# Point mutations in a minibinder against a DUF4404 family protein

The target is a DUF4404 family protein from Myxococcia.

Target sequence: MSPRNQLEESIEHLRQELAEGQPLSAADRALLDRTLAEVASHLEAEEPGLAESVAEGVYEELQELAERVEHTRPNLSIVLGRIVDALSQLGI

Starting binder sequence: SFREAMERARREAEELLRRLDELSAEEVAEEALEILESLPDVDDKAVNRTKERIKRVIEKAKAAKSDEKKEALKRQIIRLVEYYVDLWDEALN

Folding the sequences together gives this model.
């Protein structure tokens, strides 16, 4: 399975976890939505140099969210970690 | 009032985002710091941690050599500023 397909599957799992679990705070949800929009824009642009520049900030933000929710939403934290791993495999 | 300060900070962050392509990374960093300083300090761990993260990303933006890295750091600064304003608002409510 390609890293892009793995990323897309992990994002779908993320949506499922968000729909089924306790809601994130409004601030955390907004940060997640903004960060995922950046990822989606990166995937559509197909520009390798821009992709590398975007991924650094996205990694940090997703890892921070995963840590913030690790104790209250462990399955969500795991899915966020898989997204970070998939982004790393895309190589930027 | 605190609500008025928050609403101004939110509008300034939205304006900064709209002008992103027009501003240098140094100009974005300066405006971001002004937004942070326009909000009174609060005793909230997430708010304070995010303020420090923004300062660190600003230092990275000042040190960056490539235009591509500067552009990515500008976008990161703005995402974190918007998050800061949201967290600050939640800490007061």
């Amino acid at each position: 399975m390609s890293p892009r397909n793995q990323l897309e599957e992990s994002i779908e799992h993320l949506r499922q976890e968000l729909a089924e679990g306790q809601p994130l705070s409004a601030a955390d949800r907004a940060l997640l939505d903004r960060t995922l929009a950046e990822v989606a824009s990166h995937l559509e642009a197909e520009e390798p140099g821009l992709a590398e520049s975007v991924a650094e900030g996205v990694y940090e933000e997703l890892q921070e969210l995963a840590e913030r929710v690790e104790h209250t939403r462990p399955n969500l934290s795991i899915v966020l970690g898989r997204i970070v791993d998939a982004l790393s495999q895309l190589g930027i | 009032s605190f609500r008025e300060a928050m609403e101004r900070a939110r509008r300034e962050a939205e304006e900064l985002l709209r002008r992103l392509d027009e501003l240098s990374a140094e100009e974005v960093a300066e405006e971001a710091l002004e937004i942070l300083e326009s909000l009174p300090d609060v005793d909230d761990k997430a708010v304070n941690r995010t303020k420090e993260r923004i300062k660190r990303v600003i230092e990275k933006a000042k040190a960056a050599k490539s235009d591509e890295k500067k552009e990515a750091l500008k976008r990161q600064i703005i995402r974190l500023v918007e998050y800061y304003v949201d967290l600050w608002d939640e800490a007061l409510n």

All structures and outcomes here are computed predictions, and none rests on a binding measurement.

## Isoleucine in place of Leu87

The starting design serves as the reference, the best design so far, until a candidate outranks it. The first candidate has isoleucine in place of Leu87, a residue of binder helix 4 that rests against target Ala27.

It ranks worse and is set aside. Ile87 only grazes Ala27, and binder Glu90 loses its packing there, although binder Arg75 gains packing against target Glu38. Branching nearer the backbone probably spoils the fit around the small alanine.

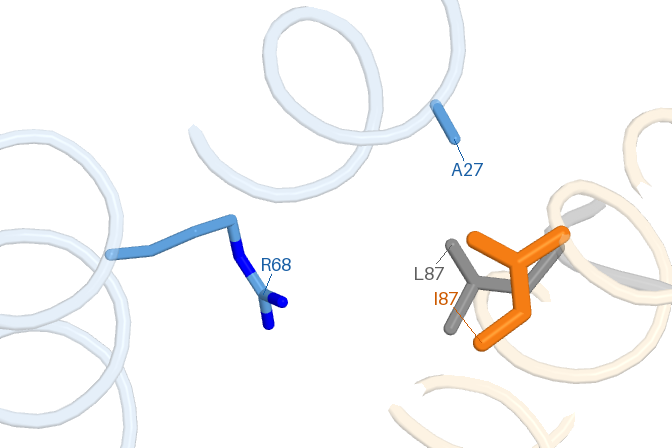
Isoleucine (orange) in place of Leu87 (gray), with target Ala27 and Arg68 in blue. Each close-up shows one of several predicted models, with close polar atoms joined by dashes; some don't hold up in repeat predictions, and the text doesn't count them.

## Valine in place of Leu80

Binder Leu80, also in helix 4, makes only glancing contact with target Glu61. With valine here, the candidate is expected to be a much weaker binder. No reliable binding arrangement emerges. So light a contact does not explain the loss, though valine's poor helix-forming tendency may contribute.

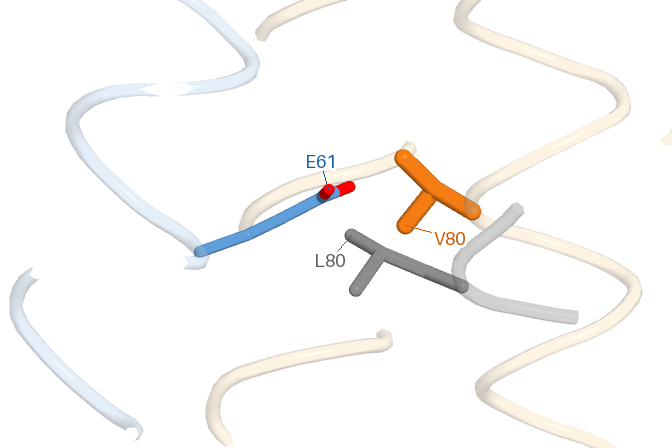
Valine in place of Leu80, with target Glu61.

## Tryptophan in place of Tyr83

Tyr83 of binder helix 4 lies against target Ala27 and Leu31 and hydrogen-bonds to target Asp28 and Arg68. Tryptophan in its place is predicted to be strongly deleterious. The binder cannot be placed with confidence; the larger ring presumably fails to reproduce tyrosine's combination of shape and hydrogen bonding.

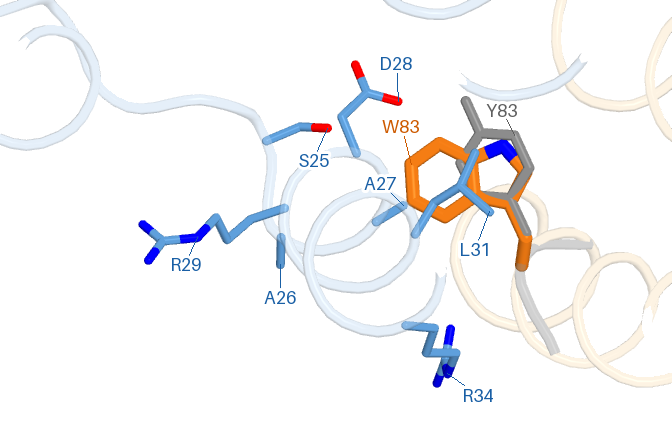
Tryptophan in place of Tyr83, overlaid on the reference pose, with target residues including Ala27, Asp28 and Leu31.

## Arginine in place of Tyr83

Arginine puts a flexible, charged side chain where the binder's tyrosine meets target Ala27, Asp28, Leu31 and Arg68. This candidate is far inferior by the score, and its docking is uncertain. Arginine could in principle pair with Asp28, but it gives up the aromatic ring and may repel Arg68.

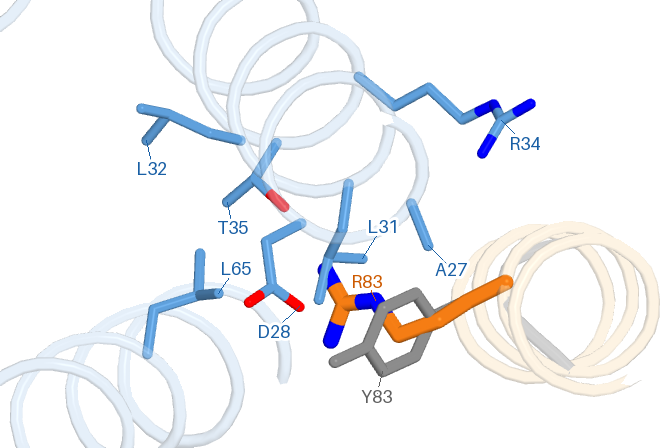
Arginine in place of Tyr83, overlaid on the reference pose near target Ala27, Asp28, Leu31 and Arg34.

## Asparagine in place of Glu90

Near the end of binder helix 4, Glu90 hydrogen-bonds to the backbone of target Ala26 and Ala27 and packs against the latter. Asparagine here is predicted to weaken binding greatly, leaving no dependable model of the complex. The two alanines begin a target helix, where exposed backbone NH groups favor a negative partner. The shorter, neutral asparagine probably serves them poorly.

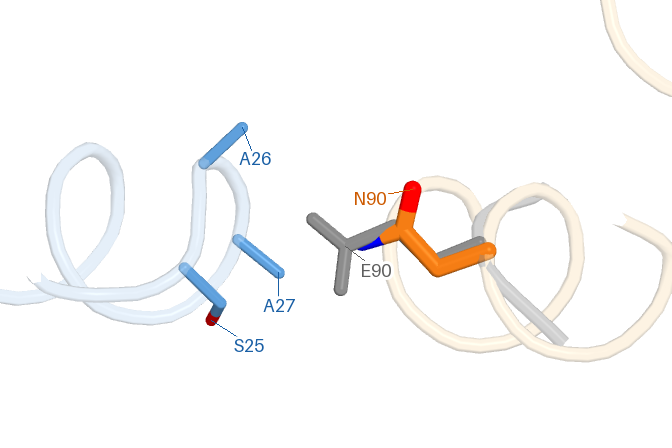
Asparagine in place of Glu90, overlaid on the reference pose, with target Ser25, Ala26 and Ala27.

## Isoleucine in place of Arg53

Arg53, in binder helix 3, leans against target Glu64. The candidate with isoleucine there ranks far worse, and its position on the target is unresolved. A short hydrocarbon side chain likely suits this acidic surface less well than a long, positive one.

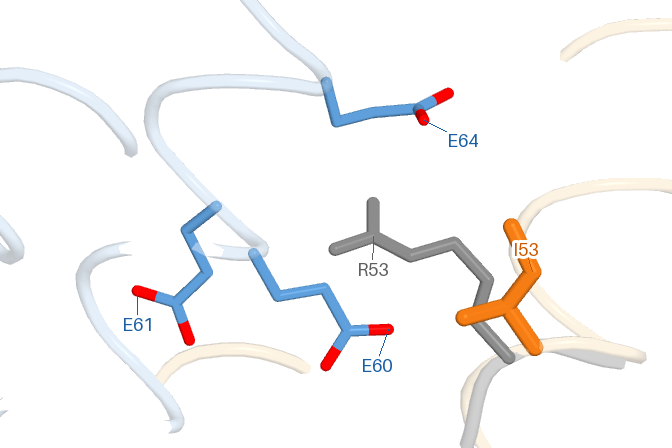
Isoleucine in place of Arg53, overlaid on the reference pose, with target Glu60, Glu61 and Glu64.

## Lysine in place of Leu87

This mutation introduces a charge where binder Leu87 covers target Ala27. The result is expected to be a far weaker binder, with no trustworthy pose. Together with the isoleucine result, this suggests that the alanine's methyl group needs a neighbor that is both nonpolar and suitably shaped.

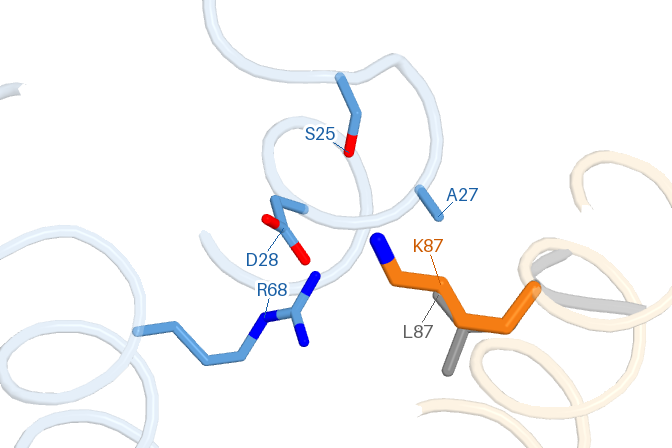
Lysine in place of Leu87, overlaid on the reference pose near target Ala27, Asp28 and Arg68.

## Phenylalanine in place of Tyr83

Phenylalanine keeps the binder ring that contacts target Ala27 and Leu31 and removes the hydroxyl that bonds to target Asp28 and Arg68. The mutation is predicted to be highly deleterious, and no convincing complex forms. Since only the hydroxyl differs, its hydrogen bonds appear central, which also fits the tryptophan and arginine results.

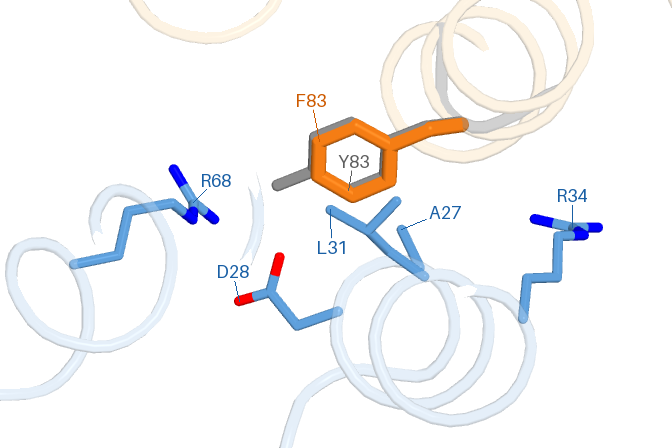
Phenylalanine in place of Tyr83, overlaid on the reference pose near target Ala27, Asp28, Leu31 and Arg68.

## Lysine in place of Leu80

Here lysine replaces the binder leucine that brushes target Glu61. By the score, the candidate is much inferior to the reference. Its placement is too uncertain to show any salt bridge. As with valine, the loss may reflect a need for leucine's nonpolar shape, for which an opposite charge is no substitute.

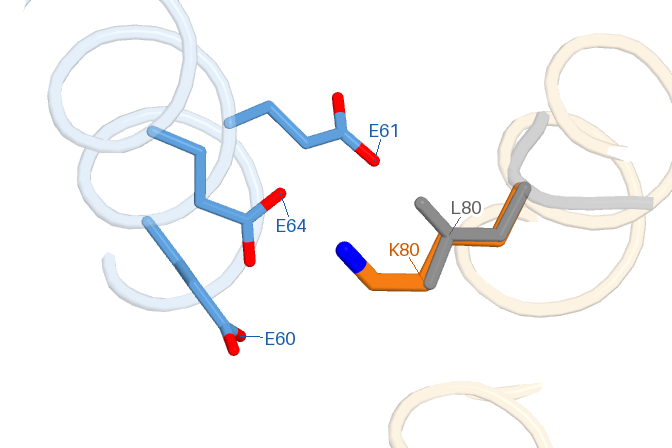
Lysine in place of Leu80, with target Glu60, Glu61 and Glu64.

## Phenylalanine in place of Arg53

An aromatic ring now takes the place of binder Arg53, beside target Glu64. This change is predicted to weaken binding sharply, and the modelled complex is unreliable. Phenylalanine is larger than isoleucine but equally uncharged, so bulk alone seems insufficient here.

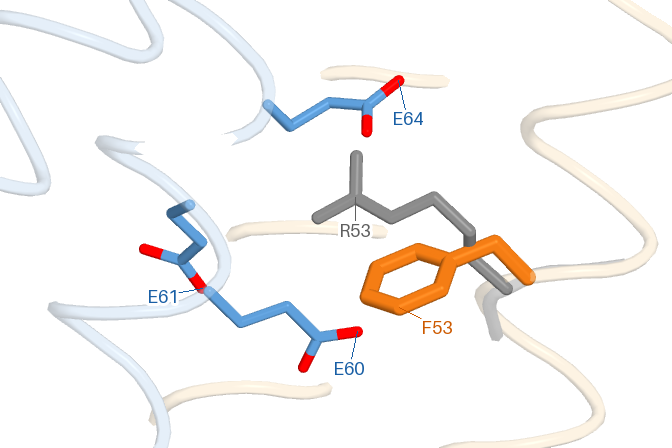
Phenylalanine in place of Arg53, overlaid on the reference pose, with target Glu60, Glu61 and Glu64.

## Arginine in place of Gln76

Gln76 of binder helix 4 sits over target Gly57 and hydrogen-bonds to target Glu60. With arginine in its place, the candidate ranks worse.

Arg76 keeps the Gly57 contact and forms salt bridges to target Glu60 and Glu61, so the contacts do not account for the decline. One possibility is competition with binder Arg79, which already pairs with Glu61 in the reference.

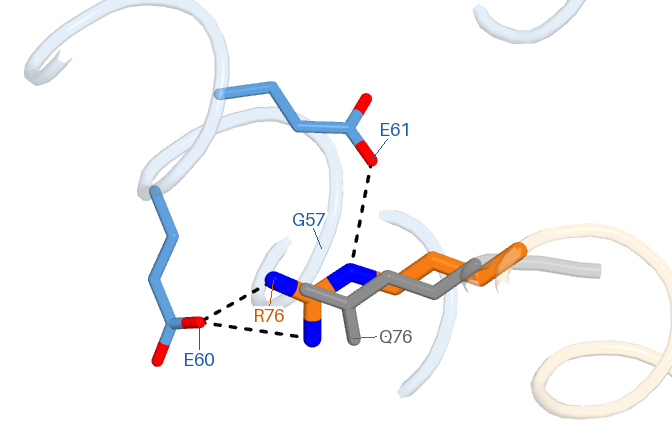
Arginine in place of Gln76, with target Gly57, Glu60 and Glu61.

## Tyrosine in place of Arg53

Tyrosine offers a ring and a hydroxyl where binder Arg53 meets target Glu64. It is predicted to be severely deleterious, and no clear binding mode is found. Isoleucine, phenylalanine and tyrosine all lack arginine's charge and flexibility, the likeliest common cause of their losses.

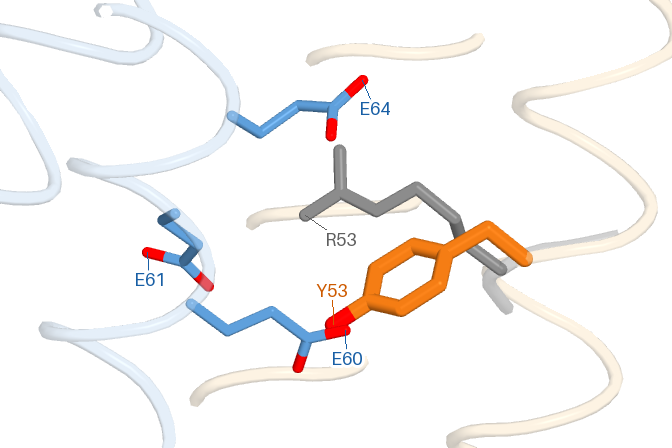
Tyrosine in place of Arg53, overlaid on the reference pose, with target Glu60, Glu61 and Glu64.

## Tryptophan in place of Arg79

From binder helix 4, Arg79 lies along target Arg34 and forms salt bridges with target Glu38 and Glu61, linking two target helices. The tryptophan candidate is expected to be a much weaker binder. Its contacts cannot be assigned reliably, but a rigid, neutral ring would forfeit the salt bridges and might crowd the site.

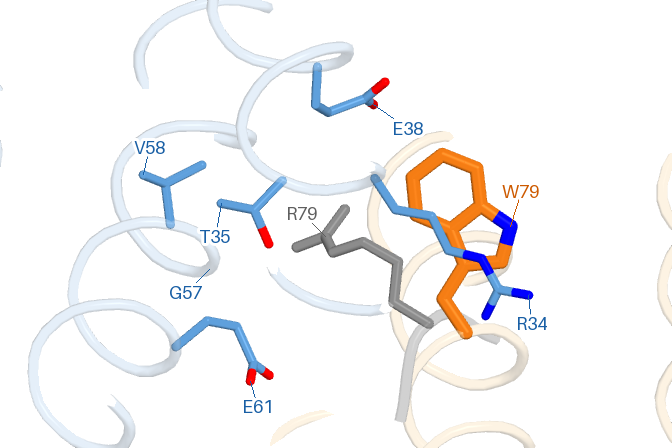
Tryptophan in place of Arg79, with target residues including Arg34, Glu38 and Glu61.

## Glutamine in place of Arg79

Glutamine puts a polar amide where binder Arg79 spans target Glu38 and Glu61. This candidate ranks far worse and has no well-defined pose. Because a smaller residue fares badly as well as a bulkier one, the position probably depends on arginine's charge and reach.

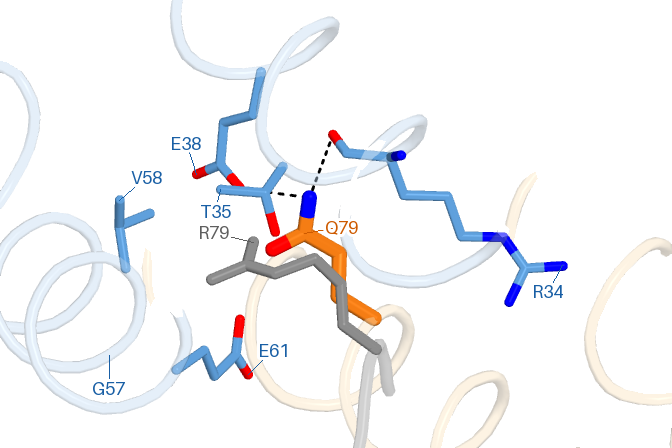
Glutamine in place of Arg79, with target residues including Arg34, Glu38 and Glu61.

## Aspartate in place of Glu90

Aspartate has the same charge as binder Glu90, which bonds to the backbone of target Ala26 and Ala27, and is one methylene shorter. The mutation is predicted to weaken binding greatly, and the binder's placement becomes doubtful. Both aspartate and asparagine may simply be too short to reach that backbone.

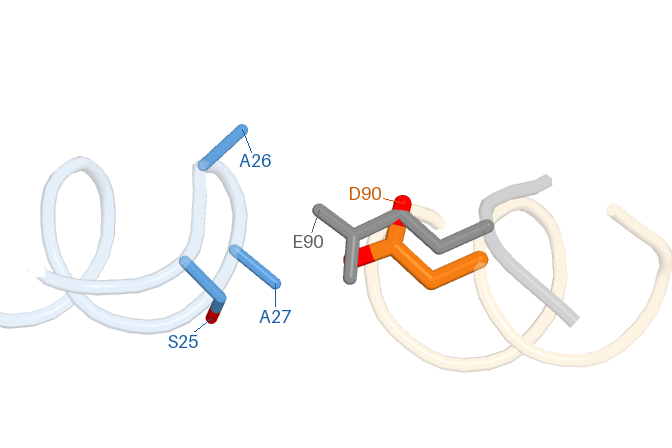
Aspartate in place of Glu90, with target Ser25, Ala26 and Ala27.

## Alanine in place of Leu80

Alanine trims binder Leu80, with its faint contact to target Glu61, to a methyl group. The candidate is inferior by the score, so the starting design remains the reference.

The binder adopts a different pose, in which Ala80 just reaches target Asn75 and Ile78. All three replacements suggest that leucine helps maintain the original arrangement, perhaps by supporting neighboring side chains.

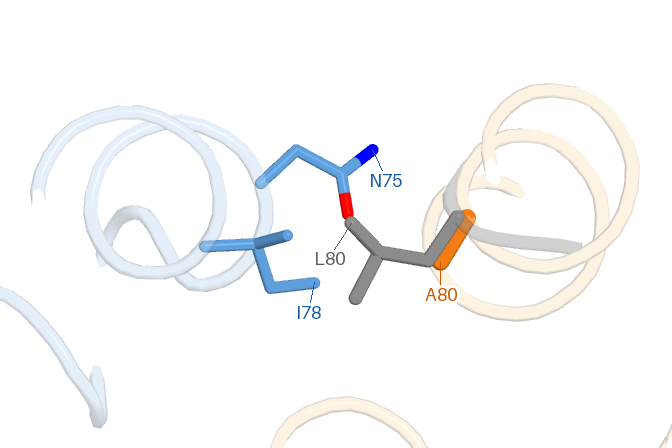
Alanine in place of Leu80, with the earlier binder overlaid on the new pose near target Asn75 and Ile78.

## Alanine in place of Leu17

Leu17 lies in binder helix 1 and has no consistent contact with the target. Alanine in its place is predicted to be beneficial, and this candidate becomes the reference.

Ala17 likewise makes no lasting contact, while binder Arg75 gains packing against target Glu38. That gain also accompanies isoleucine in place of Leu87, so it is not a sufficient explanation. The smaller residue may subtly change how the binder's helices settle together.

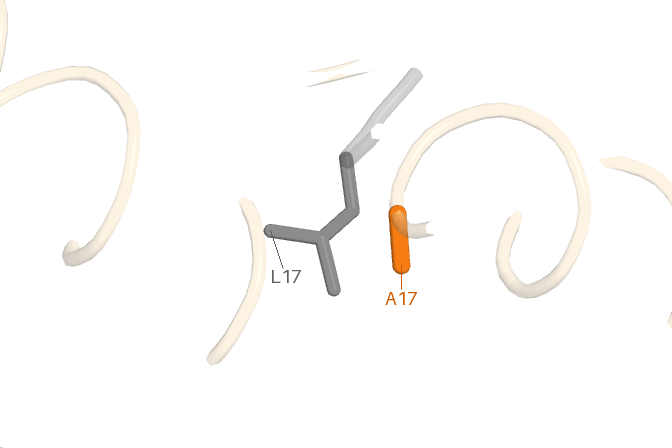
Alanine in place of Leu17, with no target residue near enough to be drawn.

## Leucine in place of Ile78

Keeping Ala17, this candidate has leucine in place of binder Ile78, a helix 4 residue with no persistent target contact. It is superior to the reference by the score, and the mutation is retained.

Leu78 does not steadily engage the target either. Binder Ala72 picks up packing against target Ser53, a contact also seen in the starting design. The benefit is probably indirect: leucine favors helices more than isoleucine does and may steady the segment bearing binder Arg79.

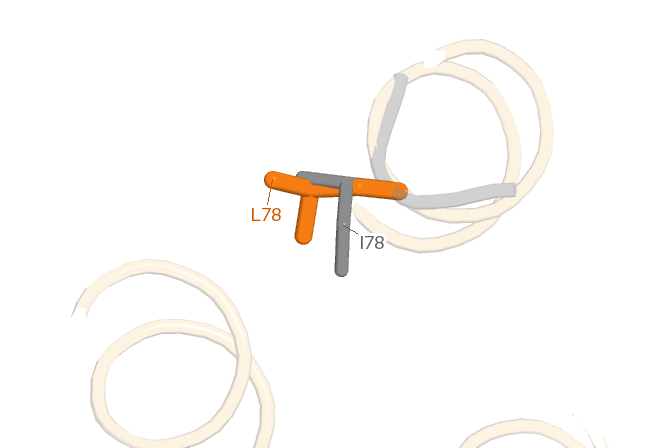
Leucine in place of binder Ile78, with no target residue near enough to be drawn.

## The design with Ala17 and Leu78

The best design overall combines alanine in place of Leu17 with leucine in place of Ile78. It ranks far better than the start, and its interface is predicted with confidence.

Final binder sequence: SFREAMERARREAEELARRLDELSAEEVAEEALEILESLPDVDDKAVNRTKERIKRVIEKAKAAKSDEKKEALKRQILRLVEYYVDLWDEALN

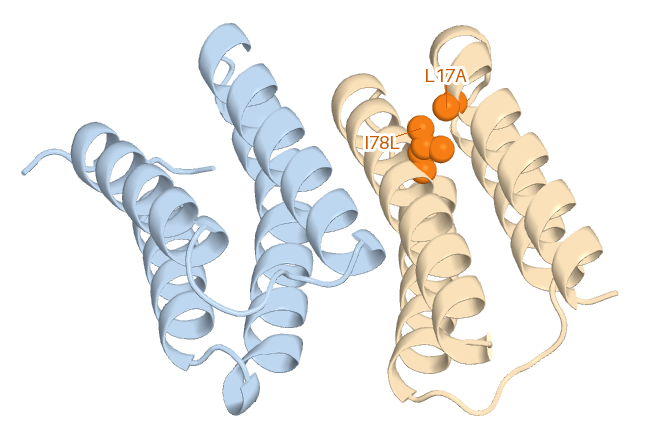
The whole final complex, with the target pale blue, the binder pale orange, and binder Ala17 and Leu78 as orange spheres.

## What this target wants from a binder

The predictions favor long, positive side chains facing the target's glutamates. In the final model, binder Arg79 bridges target Glu38 and Glu61, and binder Arg53 pairs with target Glu64; every neutral replacement tried at either position ranks far worse. Salt bridges from binder Arg49, Lys60, Arg75 and Glu82 to target Glu64, Glu56, Glu38 and Arg34, respectively, extend the charge matching, though no mutation tests them.

Around target Ala27, the predictions favor an exact fit: tyrosine at binder position 83 for its ring and hydroxyl, leucine at 87 for nonpolar packing, and glutamate at 90 to reach the backbone. They also favor keeping binder Leu80, which finally packs against target Glu61.

The changes to avoid include even conservative substitutions at these positions, along with added positive charge at binder positions 76 and 80. The predicted gains come from preserving the contact residues and adjusting the binder away from the interface, with alanine at 17 and leucine at 78.